Designing a minibinder against a Wzt C-terminal domain

Let us begin with a valine. It sat in a loop of our target, a bacterial Wzt C-terminal domain-containing protein, where it offered a binder both a backbone hydrogen bond and a greasy side chain to lean on. Every structure and binding effect here was computed, and none was measured.

The target sequence: MASSVSKETKQSKDLKLELLYTLFCDDVRLEVGNKLSLMGVFQNIMVQQLPVSLIKFAVVNHWQGEGEYLSEVRILTPDRKLPVVVSQPTRFEIASRGFADNISFFVNVTFPSAGEYWVQTLINSNLFDEQPLTITDGRESPPMGSSDVVH

The starting minibinder, of 70 residues: GKIEEEKQIGKNLYAQIEELDDGSKILHLRLIISPSVSSERQRKNWKIIKALLALLGPKVEEIKITIEYR

Predicted structure:
Amino acid sequence: MASSVSKETKQSKDLKLELLYTLFCDDVRLEVGNKLSLMGVFQNIMVQQLPVSLIKFAVVNHWQGEGEYLSEVRILTPDRKLPVVVSQPTRFEIASRGFADNISFFVNVTFPSAGEYWVQTLINSNLFDEQPLTITDGRESPPMGSSDVVH
Amino acid sequence: GKIEEEKQIGKNLYAQIEELDDGSKILHLRLIISPSVSSERQRKNWKIIKALLALLGPKVEEIKITIEYR
């Protein structure tokens, strides 16, 4: 087997693909008229107990670009050593500098402790983007400012 | 409940407050995406949305975002 090409040399800047934003929400619905409704949008999660299990939530990636891609979303513990949850890989296609939304639903996800978890988006099995999802114990933390949405 | 008139708060971005019977409020955001909307415009709209999440998130029962593709 003469497969000498390093997968690590394939960089995100070589792709005609840009991640415009990532949102977290409780649920997503496809509505009449080519609309996507995101319900219960949040940036951080304040909980009353830990460990906590969230019954259902979604990670929504909004892309611009063109081409065919394989997308994955995973959430890692704060030390990045263990997955909390991993999505099924999803293939998507964007026509000619268009837009696409990828929706990753997660059910019965347990967060063992408070902390800054890492929501990673992979494209073609390579890390493309990473952003935090902060879990806070609402009984011990003072208000974290106006950016928090209690979950 | 009551629904306030929808207001344009940015190019291709609209906001509307709904008040439920118990006095709690829902923030509705409507984002319009079309081929003519640049990446830069979308990033500006996203910054506005993030600011609203931070400012109004603690004050409302729920935030809903509708993305319309035109």

That valine was target Val41. The binder's fourth strand paired with the target backbone between Asn34 and Val41, while its helix reached from target Glu18 across Tyr21 to Gln43. Each design changed the binder and was compared with the best so far, which we will call the reference.

When we introduced Leu53Arg, Gly57Ser and Ile65Pro, what we saw was far looser predicted binding. Helix residue Leu53 and strand residue Ile65 had both rested on target Val41, and now no reliable pose emerged. Proline cannot donate a backbone hydrogen bond, and arginine brought charge to a greasy patch, so either could have contributed.

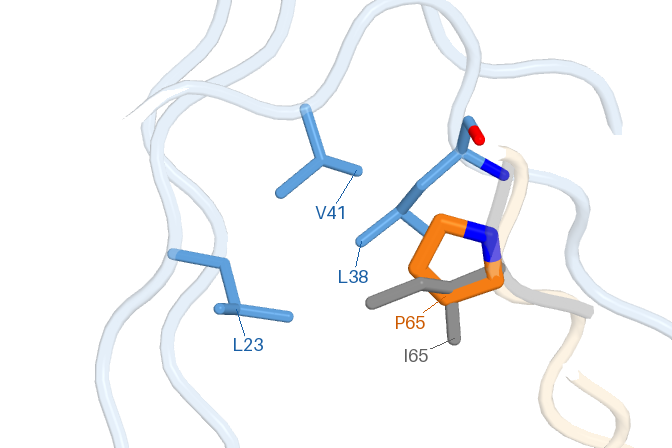
Ile65Pro, laid onto the earlier pose, with the old side chain gray, the new one orange, and target Leu23, Leu38 and Val41 blue. These views use one predicted model apiece and draw its polar contacts as dashes; the text follows the consensus of the predictions, so the two can differ.

Ile65Val had little effect on predicted binding. The pose shifted, and the shorter residue lost its backbone bond to target Leu38 and its packing on Val41. The contacts did not explain why this cost so little.

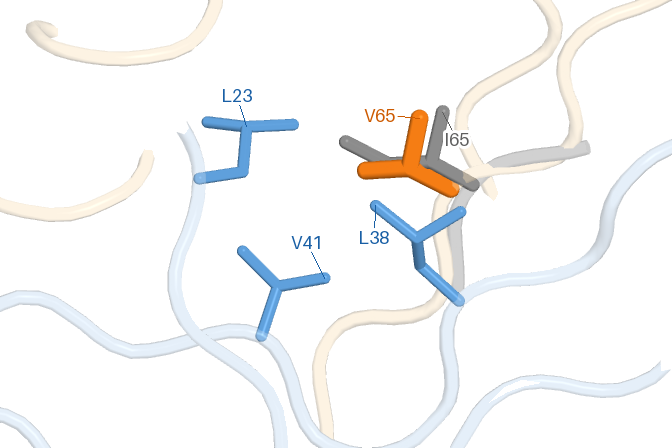
Ile65Val with target Leu23, Leu38 and Val41.

Arg43Glu came back from the model as probably a worse binder. This helix arginine had formed a salt bridge with target Glu18, whereas glutamate only grazed target Val32 in a different pose. Putting one acid opposite another plausibly disfavored the original arrangement.

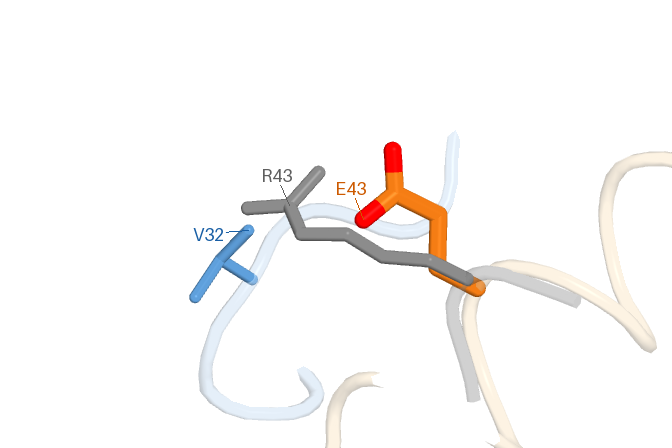
Arg43Glu with target Val32, the old binder laid onto the new pose.

From what the model said, Lys64Glu likely diminished binding. The strand lysine had lain against target Met39. With glutamate the binder docked differently, and the new side chain hydrogen-bonded to target Ser104, apparently a poor exchange.

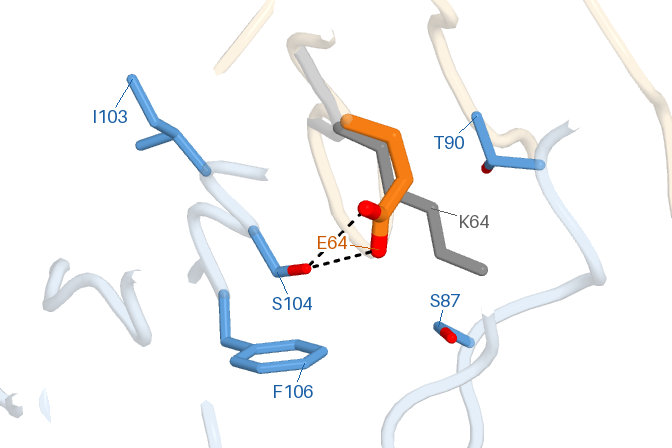
Lys64Glu with target Ile103, Ser104 and Phe106, the old binder laid onto the new pose.

The effect of Lys64Arg on predicted binding was positive, and this design became the reference. Arginine kept the charge and the contact with target Met39. Elsewhere, binder Arg43 gained a hydrogen bond to the backbone of target Leu19, and binder Tyr69 settled against target Asn34, suggesting a better seated interface.

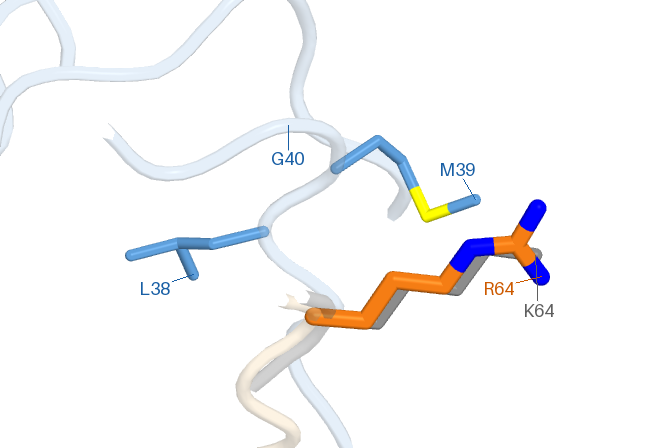
Lys64Arg with target Leu38, Met39 and Gly40.

When we introduced Gly57His, predicted binding loosened. Neither residue at this helix position kept steady contact with the target, yet the pose changed, for reasons the contacts did not reveal.

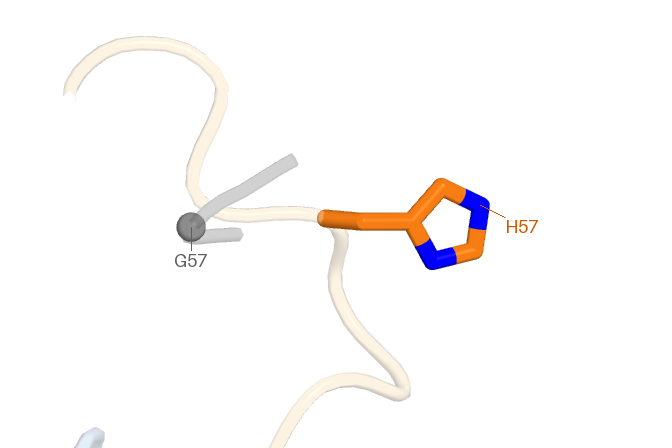
Gly57His, the old binder laid onto the new pose, with no target residue close enough to draw.

Ile33Met, Pro35Val and Val60Arg together greatly weakened predicted binding. On the third strand, Ile33 had touched target His62 and Phe99, but methionine kept only Phe99, and the helix lost contacts with target Leu19 and Leu20. A branched side chain may fit better here, although the two loop changes, which lacked steady target contacts, could have acted through the fold.

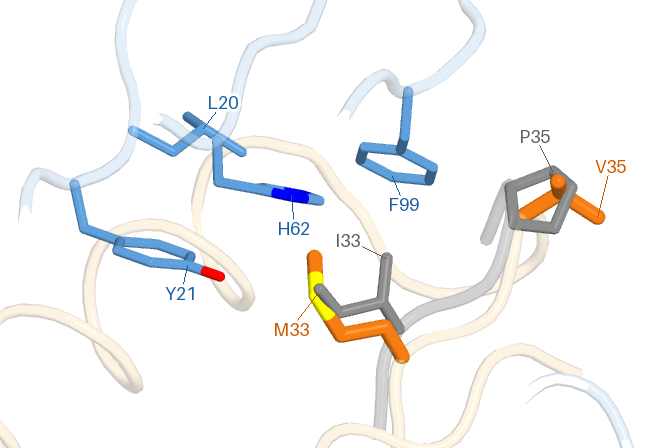
Ile33Met and Pro35Val with target Leu20, Tyr21, His62 and Phe99.

For Leu53Ser, Arg64Phe and Glu68Gln, the computed verdict was probably a far worse binder. Serine gave up leucine's packing on target Val41, and glutamine lost the salt bridge to target Lys35, while phenylalanine still lay on target Met39. Losing greasy contact and charge pairing together could explain the drop.

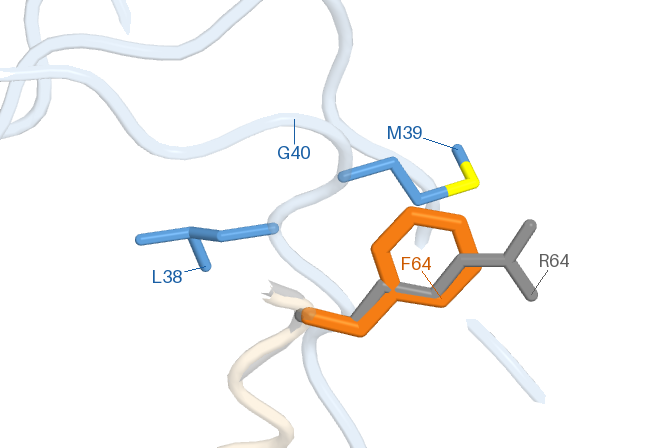
Arg64Phe with target Leu38, Met39 and Gly40.

According to the model, Ile63Phe likely left binding about the same. The larger strand residue kept its backbone bonds to target Gly40 and Val41 and still covered that valine. Binder Leu53 gained contact with target Phe42, perhaps offsetting losses around target Leu19, Leu20 and Tyr21.

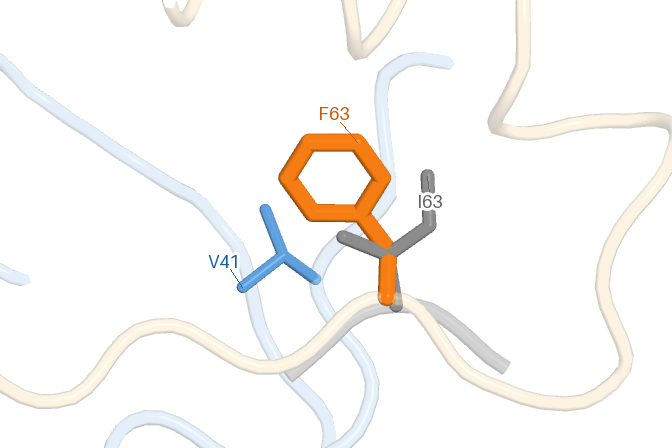
Ile63Phe with target Val41.

The effect of Gln42Glu on predicted binding was roughly neutral. Glutamate has nearly the shape of glutamine, and it rested on the same target residues, Leu20 and Phe99. Shape may have mattered more than charge at this helix position.

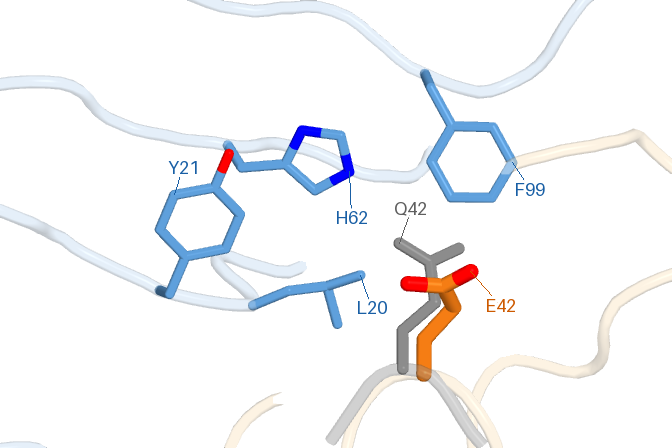
Gln42Glu with target Leu20, Tyr21, His62 and Phe99.

When we introduced Trp46Ile, Leu53Met and Thr66Leu, we saw tighter predicted binding, and all three joined Arg64 in the reference. On the helix, Ile46 kept target Tyr21 but let go of Leu23, while flexible Met53 reached target Phe42 as well as Val41 and Gln43. On the strand, Leu66 traded a hydrogen bond to target Ser37 for packing against it. Better nonpolar fit may have outweighed contacts lost elsewhere, but no single change could take the credit.

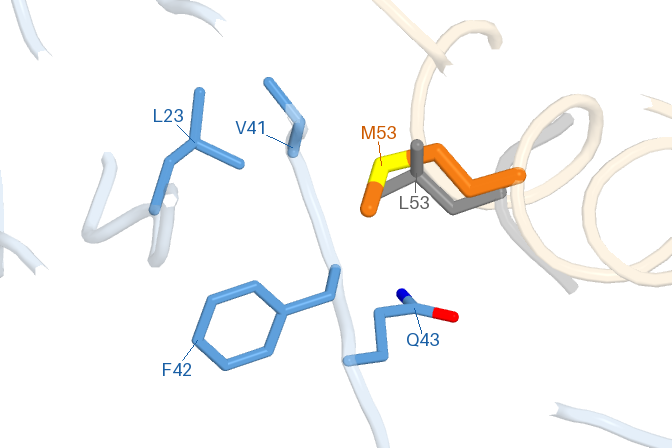
Leu53Met with target Leu23, Val41, Phe42 and Gln43.

Leu13Ala, Pro35Lys and Ala54Asp sharply weakened modelled binding. Light touches from binder Pro35 to target Phe99 and from binder Ala54 to target Gln43 vanished in a different pose. Leu13, on the second strand, had no steady target contact, so shrinking it may have disturbed the binder's own packing.

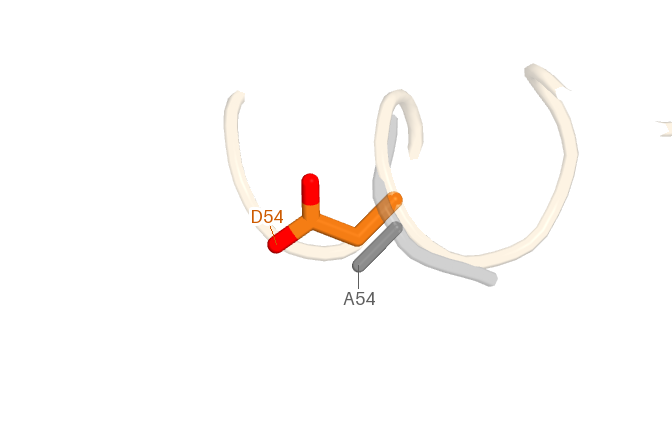
Ala54Asp, the old binder laid onto the new pose, with no target residue close enough to draw.

Pro58Lys was, by prediction, probably a neutral change. This helix proline had only brushed target Ser146 and Asp148, and lysine found no lasting partner, so there was seemingly little to lose.

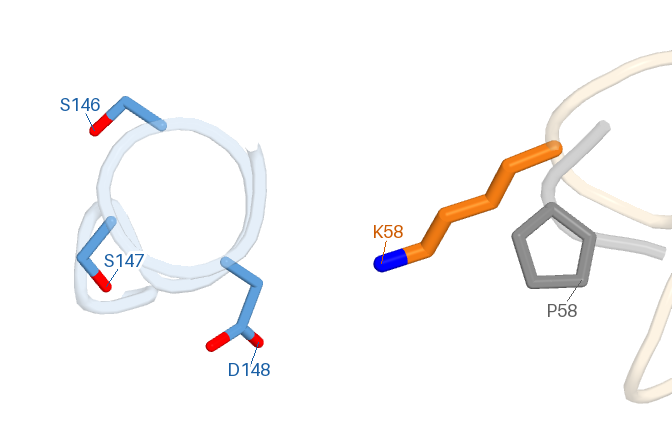
Pro58Lys with target Ser146, Ser147 and Asp148.

From what the model said, Arg41Gln, Arg43Lys and Pro58Lys likely had little effect on binding. Binder Lys43 preserved the salt bridge to target Glu18, suggesting that either positive side chain could serve. Along the same helix, position 41 stayed free of the target, and Lys58 this time met target Met144.

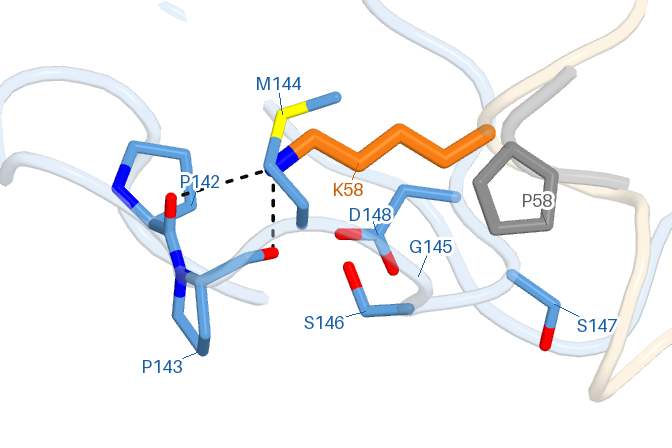
Pro58Lys with the target stretch from Pro142 to Asp148, including Met144.

The computed effect of Ser38Thr on binding was about neutral. Neither small hydroxyl side chain in this binder loop held on to the target, so the extra methyl group presumably had nothing to engage.

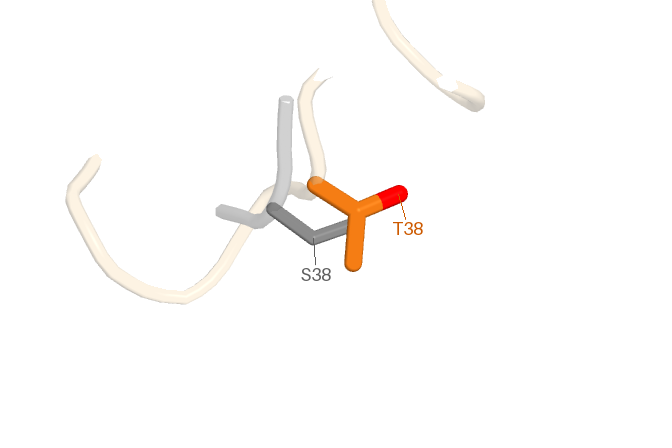
Ser38Thr, with no target residue close enough to draw.

When we introduced Pro58Asn, Glu62Asp and Ile63Val, predicted binding held about steady. Binder Asn58 made no lasting contact, but on the strand Asp62 still bonded to the backbone of target Gly40, and Val63 kept both the backbone pairing and the contact with target Val41. Shorter side chains of the same chemistry appeared sufficient.

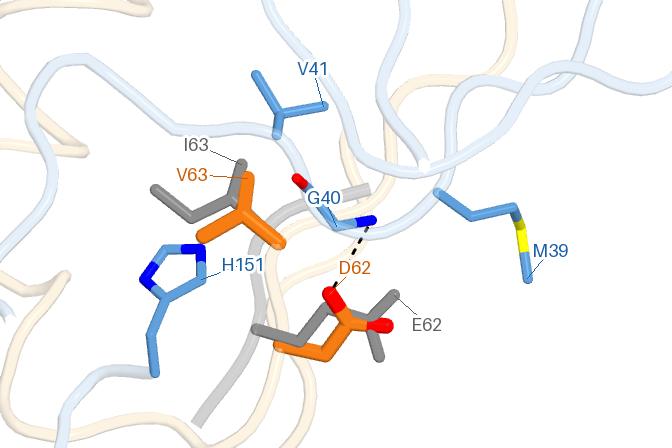
Ile63Val and Glu62Asp with target Met39, Gly40, Val41 and His151.

Arg43Trp, Glu62Asp and Leu66Asp weakened predicted binding. Tryptophan lay against target Glu18 and Leu20 but could not form a salt bridge. Binder Asp66 replaced packing with a hydrogen bond to target Ser37, and binder Glu68 lost its bridge to target Lys35. Since Glu62Asp had been tolerated before, the other two changes were the likelier causes.

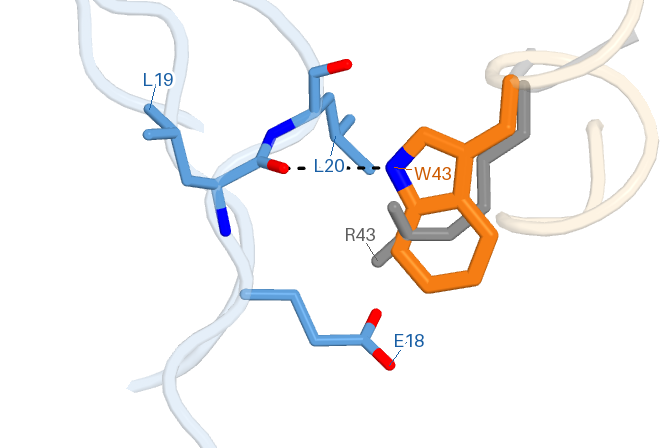
Arg43Trp with target Glu18, Leu19 and Leu20.

Ser34Ala was marked by the model as probably neutral. This loop serine had only skimmed target Phe99, and alanine made no steady contact, so the hydroxyl seemed dispensable.

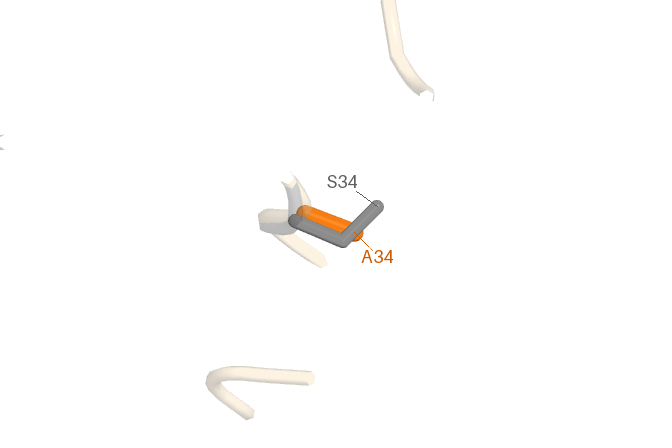
Ser34Ala, with no target residue close enough to draw.

By the model's account, Arg43Gln, Glu68Arg and Tyr69Ile likely diminished binding a great deal. The salt bridges to target Glu18 and Lys35 disappeared, as did tyrosine's packing on target His62 and its hydrogen bond to target Asp101. The binder adopted another pose, with Ile69 pairing with the backbone of target Phe99. Several anchors went at once, so their shares could not be separated.

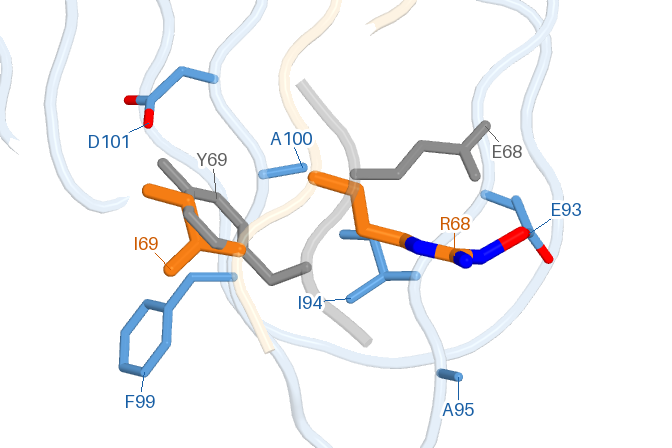
Tyr69Ile and Glu68Arg with target Glu93, Phe99 and Asp101, the old binder laid onto the new pose.

The best design overall carried Trp46Ile, Leu53Met, Lys64Arg and Thr66Leu. It was predicted to bind far better than the start, with a confidently modelled interface.

Its sequence: GKIEEEKQIGKNLYAQIEELDDGSKILHLRLIISPSVSSERQRKNIKIIKALMALLGPKVEEIRILIEYR

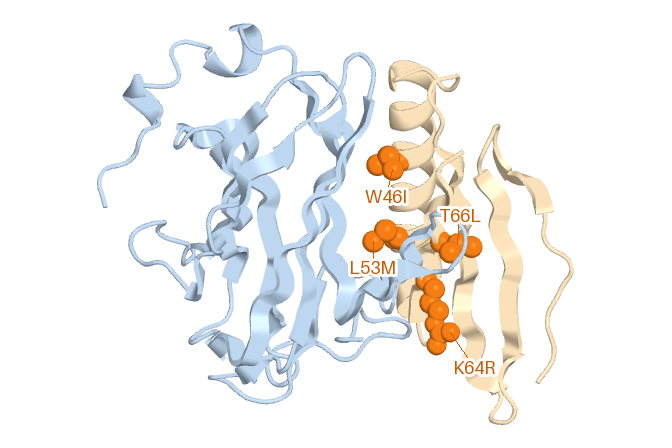
The final complex, with the target pale blue, the binder pale orange, and side chains that differ from the start as orange spheres.

So what did this target want? The predictions favored a binder strand whose positions 63, 65, 67 and 69 paired with the target backbone, with nonpolar side chains at the first three and tyrosine at 69 to meet target His62 and Asp101. Arginine was the preferred residue at binder position 64, over target Met39. Binder Ile46, Met53 and Leu66 were favored as a set, and binder Ile33 covered target His62 and Phe99. Around that packing, the predictions favored a positive residue at 43 for target Glu18 and an acid at 68 for target Lys35.

They disfavored glutamate at binder positions 43 and 64 and histidine at 57. Less certainly, because the changes came in groups, they also argued against proline in the pairing strand, polar residues at 53 and aspartate at 66.